The binder covers a patch of strands, loops and a little helix on its target, a surface-adhesin protein E-like domain-containing protein from unclassified Rhodocyclales. It is a nanobody that meets this surface mostly through its third binding loop, CDR3, with help from CDR1, CDR2 and the framework.

Target sequence: MRKAILMVLLTAMCSRAMADWVAIDDASYGRTYVNPGTISKSGELVKVWELIDLKQSREHEGKSFFSFTSEVEYDCVRKTFQVLNTAGLTEHMAKGEVIAGGAGPRQWRPVTGGTAAERSWRFVCGKK

Starting nanobody: QVQLVESGGGLVQPGGSLRLSCAASGFTFSDYTMSWVRQAPGEGFEWVSSISTSGTIDDGDSAKGRFTTSRDDAKNTLYLQMSNLQPEDTGVYYCATGLKFGDYYLQLSWGQGTQVTVSS

This is the structural model for those sequences.
Amino acid sequence: MRKAILMVLLTAMCSRAMADWVAIDDASYGRTYVNPGTISKSGELVKVWELIDLKQSREHEGKSFFSFTSEVEYDCVRKTFQVLNTAGLTEHMAKGEVIAGGAGPRQWRPVTGGTAAERSWRFVCGKK
Amino acid sequence: QVQLVESGGGLVQPGGSLRLSCAASGFTFSDYTMSWVRQAPGEGFEWVSSISTSGTIDDGDSAKGRFTTSRDDAKNTLYLQMSNLQPEDTGVYYCATGLKFGDYYLQLSWGQGTQVTVSS
């Protein structure tokens, strides 16, 4: 066993983003999380990885996915966002294999009140 | 196997029109949000428009007032009617499947794309 396995685990433990997901919304389709350790700021723009943990699985090409992640960029001043990347995963909470996804639409959209995007925007931009 | 095949691209002069089609197979087309996405030479991808399972259209800024997205679930076909085309509309146009969850969507599959070139 498994110096390679141990080294992988130790490397993961050294990351600032010990893969902690913080719940920000709970809707009929699933629960939305942000990963604070993935927050990357550049001026008024903030990137973060988000996760939706699905309450019901979806199928893609004969396989089921139970969660999906999104790399999201927020404009903290204009209150807009765009999705840079997505991935669908075969297990809950971003576990298992990636079976779907890719580059998301690079289109700035408004952050609408009462949405998961608004809750994430408030979280990553330090708004109330 | 999911297949998405775009067609209808070509060379047009500024101010011209094109109608793109995307023939879909290998999945239940009516269950999925469908999207048009484009990529200009040397640039990233830009979302053009999406149309939900109920027929609700959500247009990107580049599409508003010039492009009309539609779907024919009986024929498993997505359409993009483009008018008043300009050189900045030049690029490869892709058809994509997706699922929407709140404000986000997951792209599931992409086509090979069809080239649109607008030049005088």
């Amino acid at each position: 066993m498994r110096k390679a396995i141990l080294m992988v685990l130790l490397t993961a433990m050294c990351s600032r983003a010990m893969a902690d997901w913080v719940a920000i919304d709970d809707a009929s389709y699933g629960r939305t999380y942000v990963n604070p350790g993935t927050i990357s700021k550049s001026g008024e723009l903030v990137k973060v990885w988000e996760l939706i943990d699905l309450k019901q699985s979806r199928e893609h090409e004969g396989k089921s996915f139970f969660s999906f992640t999104s790399e999201v960029e927020y404009d903290c001043v204009r209150k807009t966002f765009q999705v840079l990347n997505t991935a669908g995963l075969t297990e809950h909470m971003a576990k298992g294999e990636v079976i779907a996804g890719g580059a998301g639409p690079r289109q700035w959209r408004p952050v609408t009140g009462g949405t998961a995007a608004e809750r994430s925007w408030r979280f990553v931009c330090g708004k109330k | 196997q999911v297949q998405l095949v775009e067609s209808g691209g070509g060379l047009v002069q500024p101010g011209g029109s094109l109608r793109l089609s995307c023939a879909a197979s290998g999945f239940t087309f009516s269950d999925y949000t469908m999207s048009w996405v484009r990529q200009a030479p040397g640039e990233g991808f830009e979302w053009v428009s999406s149309i939900s399972t109920s027929g609700t259209i959500d247009d990107g800024d580049s599409a508003k007032g010039r492009f009309t997205t539609s779907r024919d679930d009986a024929k498993n076909t997505l359409y993009l009617q483009m008018s008043n085309l300009q050189p900045e509309d030049t690029g490869v146009y892709y058809c994509a499947t997706g699922l929407k969850f709140g404000d986000y969507y997951l792209q599931l599959s992409w086509g090979q794309g069809t080239q649109v070139t607008v030049s005088s």

Residues are numbered sequentially along each chain, not by an antibody scheme. All structures and outcomes here are computed predictions, untested by experiment. Each step makes one substitution in the working design, the best nanobody so far, and is judged against it.

## Step 1: position 103

True or false: glutamate in place of Asp103, in CDR3, strengthens predicted binding.

Result: True, predicted binding improves. Aspartate hydrogen-bonds to target Thr115 and touches Ala117. Glutamate instead bonds to the backbone of the target's helical Ala116 and Ala117 and rests against Phe81, probably thanks to its extra reach. Binder Val37 and Phe45 also gain contact with target Pro105. Glu103 is kept.

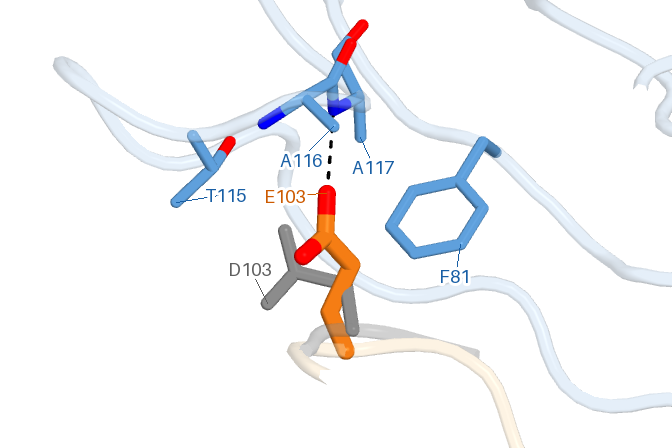
Glutamate (orange) in place of Asp103 (gray), with target Phe81, Thr115, Ala116 and Ala117 in blue. The close-ups each come from a single predicted structure, whose polar contacts are dashed; the text goes by what most predictions agree on, which may be fewer bonds.

## Step 2: position 108

Does phenylalanine in place of Leu108, in CDR3, strengthen or weaken the complex?

Result: It weakens the modelled complex. Leucine lies against target His60 and Phe65 while its backbone hydrogen-bonds to His60. Phenylalanine keeps both neighbours and adds target Ala100 but loses the bond, perhaps because the ring displaces the backbone. Leu108 stays.

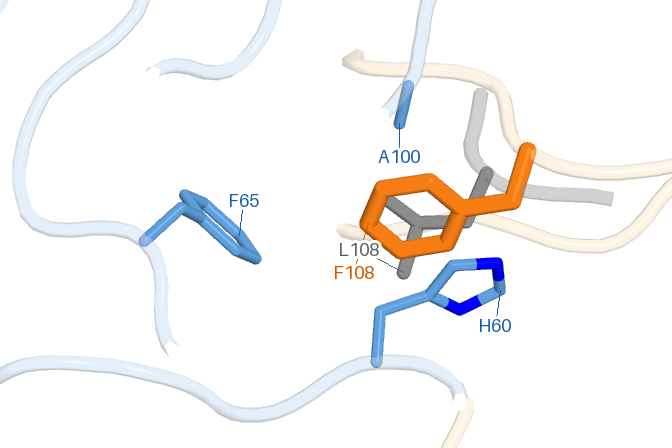
Phenylalanine in place of Leu108, with target His60, Phe65 and Ala100.

## Step 3: position 109

Would asparagine in place of Ser109, in CDR3, be a gain or a loss for binding?

Result: A predicted loss. Serine only grazes target His60 and Glu61. Asparagine forms a hydrogen bond to Glu61, but binder Val37 and Phe45 lose target Pro105, which may outweigh it. Ser109 stays.

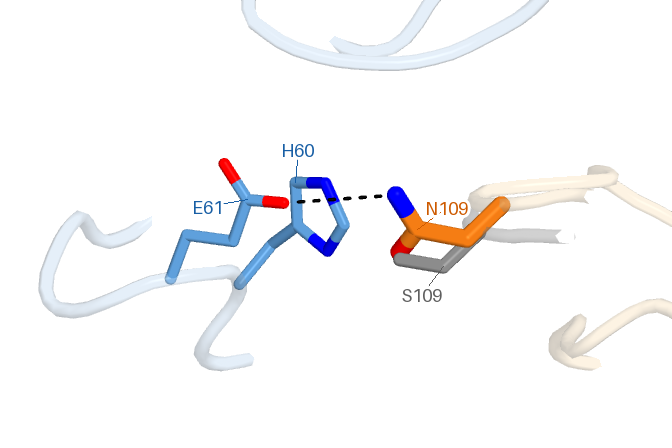
Asparagine in place of Ser109, with target His60 and Glu61.

## Step 4: position 103

Does binding survive intact with threonine in place of Glu103?

Result: No, it is predicted to weaken. Threonine touches only target Thr115, giving up Phe81 and the backbone bonds to Ala116 and Ala117. Like aspartate, it seems too short. Glu103 stays.

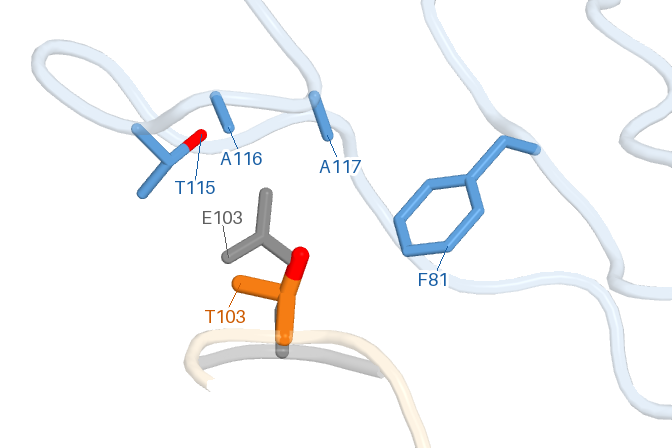
Threonine in place of Glu103, with target Phe81, Thr115, Ala116 and Ala117.

## Step 5: position 108

Would arginine in place of Leu108 strengthen the binder's grip?

Result: No, the predicted grip is far weaker. The variant cannot be placed reliably on the target, so its contacts are unknown. A long, charged side chain plausibly suits the spot beside target His60 and Phe65 poorly. Leucine remains.

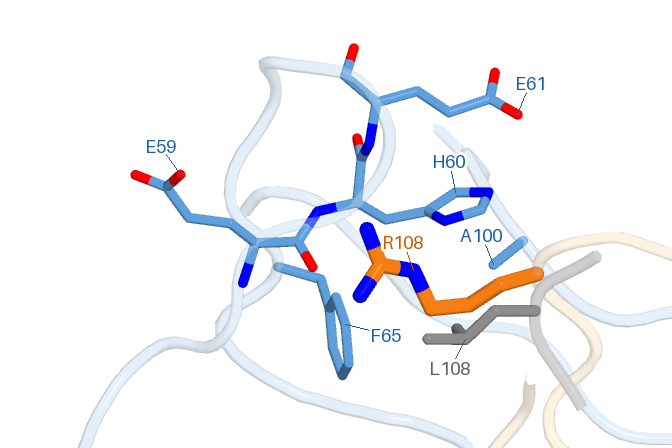
Arginine in place of Leu108, laid onto the earlier design's pose, with target His60, Phe65 and their neighbours.

## Step 6: position 32

In which direction does serine in place of Tyr32, in CDR1, shift affinity?

Result: Downward; predicted affinity drops sharply. Tyrosine hydrogen-bonds to the backbone of target Glu59. Serine also has a hydroxyl but makes no lasting contact, presumably for lack of reach. Binder Val37 and Phe45 lose target Pro105 too. Tyr32 stays.

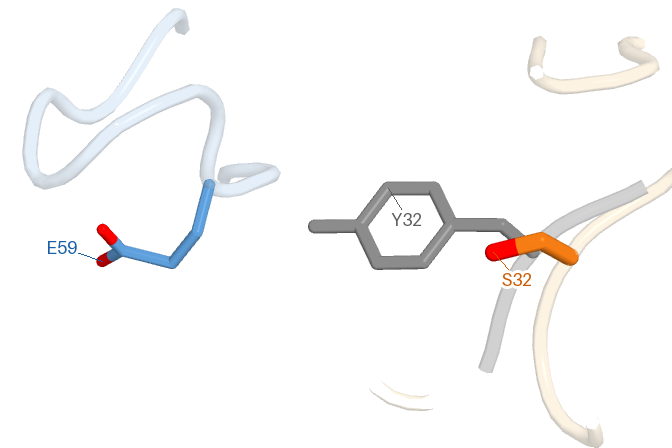
Serine in place of Tyr32, with target Glu59.

## Step 7: position 108

True or false: serine in place of Leu108 strengthens binding.

Result: False; predicted binding gets much weaker. No trustworthy bound arrangement emerges, but small, polar serine probably cannot replace leucine's packing against target His60 and Phe65. Leucine is retained, having outdone aromatic, charged and small alternatives.

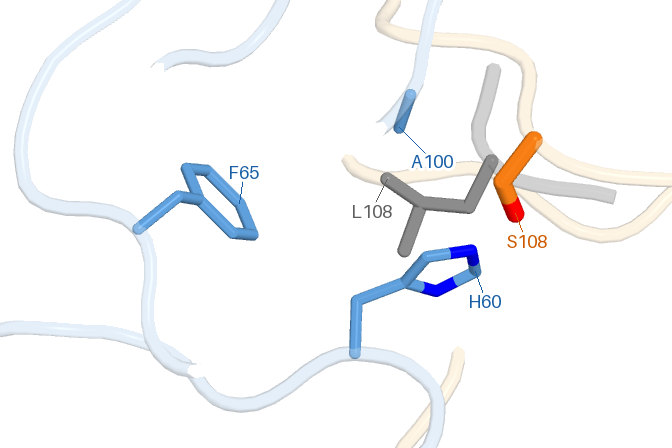
Serine in place of Leu108, with target His60, Phe65 and Ala100.

## Step 8: position 58

Does tyrosine in place of Asp58, in CDR2, strengthen or weaken the complex?

Result: It weakens the computed complex. Aspartate forms a salt bridge with target Arg109, whereas neutral tyrosine finds no stable partner. The missing charge pair is a likely cause, though packing at target Pro105 and Ala117 also thins. Asp58 stays.

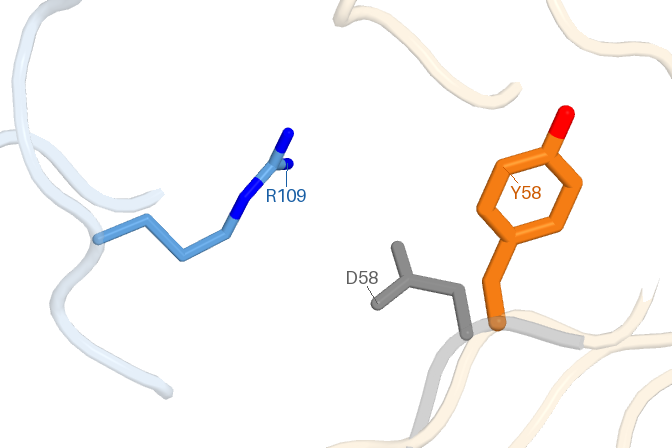
Tyrosine in place of Asp58, with target Arg109.

## Step 9: position 107

Would isoleucine in place of Gln107, in CDR3, be a gain or a loss for binding?

Result: A predicted gain. Glutamine touches target Pro105 and shares a backbone-to-backbone hydrogen bond with target Gly101. Isoleucine keeps only the proline contact, but its nonpolar side chain may match that ring well enough to outweigh the lost bond. Ile107 joins Glu103 in the working design.

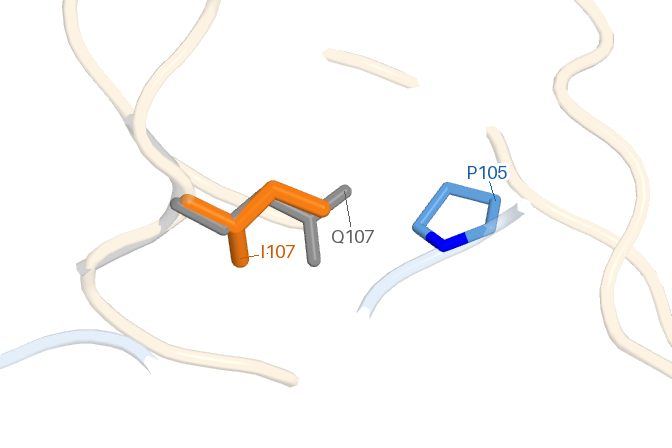
Isoleucine in place of Gln107, with target Pro105.

## Step 10: position 32

Does binding survive intact with asparagine in place of Tyr32?

Result: No, predicted binding weakens greatly. The bond to the target's Glu59 backbone disappears, and asparagine holds on to nothing instead. As with serine, a hydrogen-bonding group seems insufficient without tyrosine's length. Tyrosine remains.

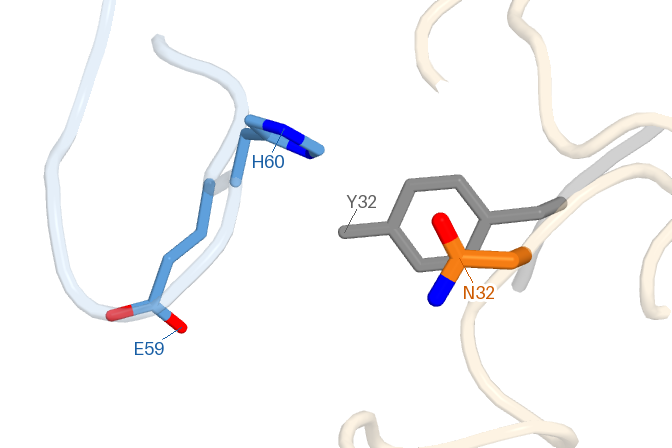
Asparagine in place of Tyr32, with target Glu59 and His60.

## Step 11: position 109

Would histidine in place of Ser109 strengthen the binder's grip?

Result: No, it greatly weakens the modelled grip. Histidine presses on target His60 and hydrogen-bonds to Glu61, both of which serine merely brushes. However, binder Leu108 loses its backbone bond to His60, and binder Val37 and Ile107 lose target Pro105. Both larger residues tried here appear to buy local contacts at a cost elsewhere. Serine remains.

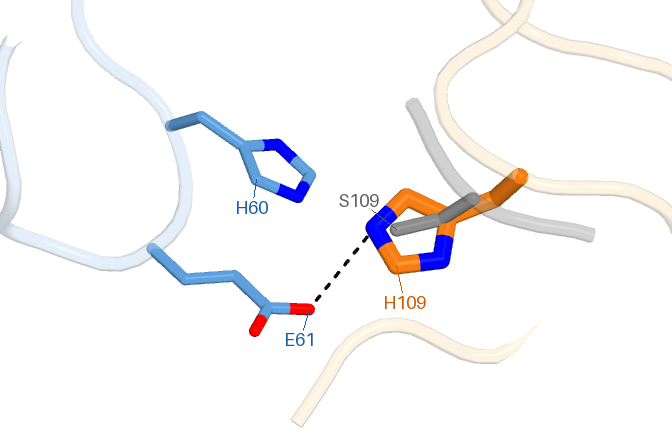
Histidine in place of Ser109, with target His60 and Glu61.

## Step 12: position 105

In which direction does tryptophan in place of Tyr105, in CDR3, shift affinity?

Result: Downward; expected affinity falls steeply. Tyrosine scarcely meets target Thr86. Tryptophan settles against target Pro105 while binder Val37 and Ile107 lose it, so the bigger ring may disturb neighbouring packing. Tyr105 stays.

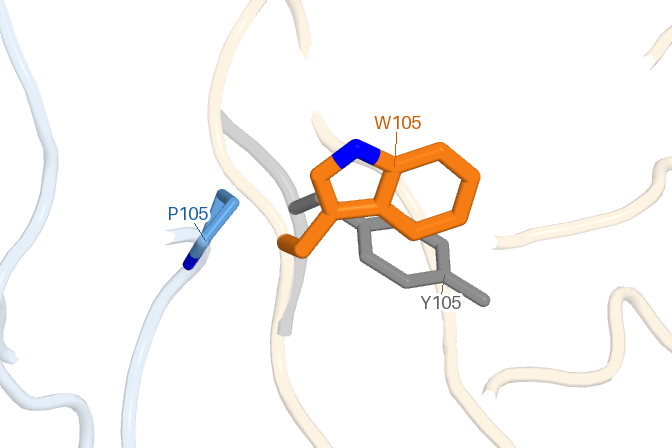
Tryptophan in place of binder Tyr105, with target Pro105.

## Step 13: position 105

True or false: leucine in place of Tyr105 strengthens binding.

Result: False; predicted binding is essentially unchanged. Leucine, like tyrosine, only skims target Thr86, suggesting that the ring and hydroxyl contribute little. The working design keeps tyrosine.

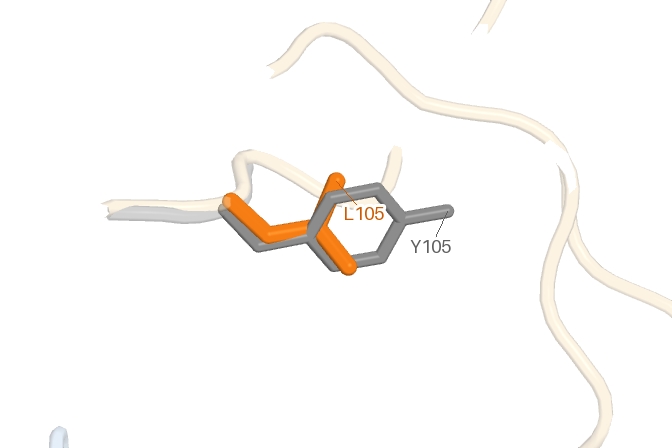
Leucine in place of Tyr105, with no target residue near enough to draw.

## Step 14: position 102

Does isoleucine in place of Gly102, in CDR3, strengthen or weaken the complex?

Result: It severely weakens the predicted complex. Glycine hardly contacts target Tyr29, and the variant's placement is too uncertain to interpret. The loop may need glycine's small size or its freedom to adopt unusual backbone angles. Gly102 stays.

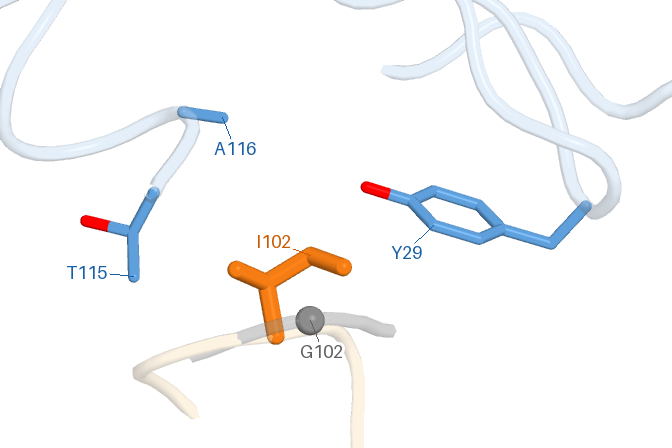
Isoleucine in place of Gly102, with target Tyr29, Thr115 and Ala116.

## Step 15: position 107

Would valine in place of Ile107 be a gain or a loss for binding?

Result: A predicted loss. Valine, one carbon smaller, recovers the backbone bond to target Gly101 but no longer rests on Pro105. Together with glutamine's result, this suggests that good nonpolar packing matters more here than that bond. Ile107 stays.

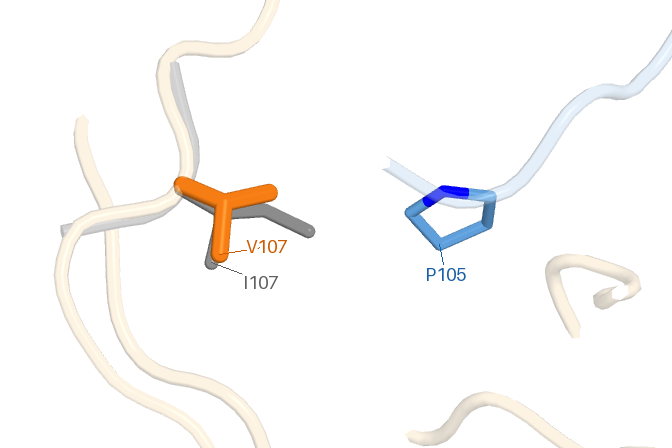
Valine in place of Ile107, with target Pro105.

## Step 16: position 104

Does binding survive intact with tryptophan in place of Tyr104, in CDR3?

Result: Yes, and it is predicted to improve. Tyrosine hydrogen-bonds to target Glu50 and Tyr74 while sitting among Ile52, Phe68, Phe81 and Ala117. Tryptophan gives up both bonds, keeps those nonpolar neighbours and adds packing against target Glu50, Val72 and Val83. Its broader ring probably fills this largely hydrophobic pocket better. Trp104 is kept.

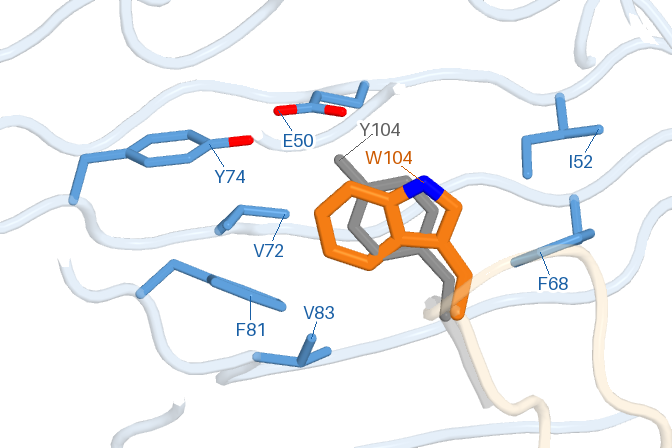
Tryptophan in place of Tyr104, with target Glu50, Ile52, Phe68, Val72, Tyr74, Phe81 and Val83.

## Step 17: position 105

With Trp104 now beside it, would tryptophan in place of Tyr105 strengthen the binder's grip?

Result: No, the predicted grip is again far weaker. This time both residues merely graze target Thr86, so the contacts do not explain the loss. Tyrosine remains.

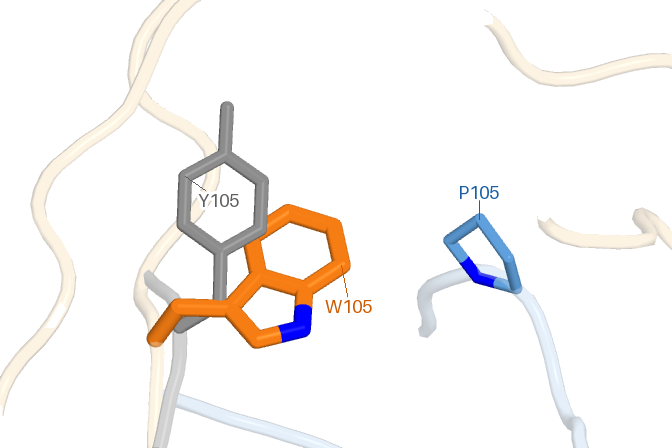
Tryptophan in place of binder Tyr105, with target Pro105.

## What this target wants

The best design carries Glu103, Trp104 and Ile107. Its interface is modelled with confidence, and it is predicted to bind far better than the starting nanobody.

Final nanobody: QVQLVESGGGLVQPGGSLRLSCAASGFTFSDYTMSWVRQAPGEGFEWVSSISTSGTIDDGDSAKGRFTTSRDDAKNTLYLQMSNLQPEDTGVYYCATGLKFGEWYLILSWGQGTQVTVSS

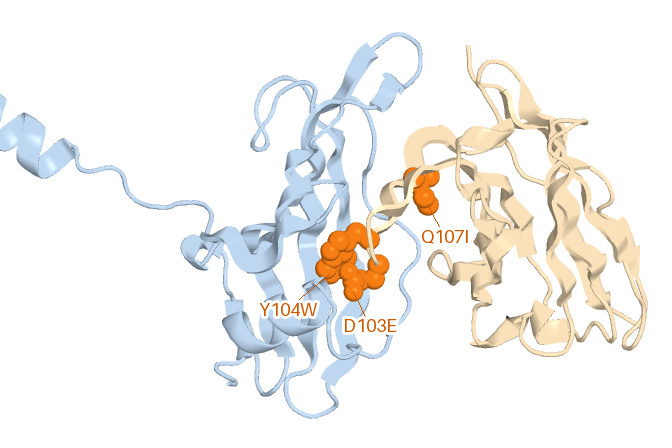
The final complex, with the target pale blue, the binder pale orange and its substituted side chains as orange spheres.

The predictions favor a largely hydrophobic CDR3: a broad aromatic ring at 104 for the pocket around target Phe68 and Phe81, isoleucine at 107 against target Pro105, and leucine at 108 against target His60 and Phe65. Binder Leu99, Phe101 and Leu106 add packing, as do framework residues around target Pro105, though none of these is varied here.

Among polar contacts, they favor tyrosine at 32 to reach the target's Glu59 backbone and aspartate at 58 to pair with target Arg109. Glutamate is preferred at 103, although in the final complex it lies against target Phe81 and Thr115 without its earlier hydrogen bonds, so its length may be what counts.

They disfavor short side chains at binder positions 32 and 103, added bulk at Gly102 or Ser109, and tryptophan at 105, where leucine is tolerated. On this surface, a new hydrogen bond appears to be a poor trade when it costs nonpolar packing.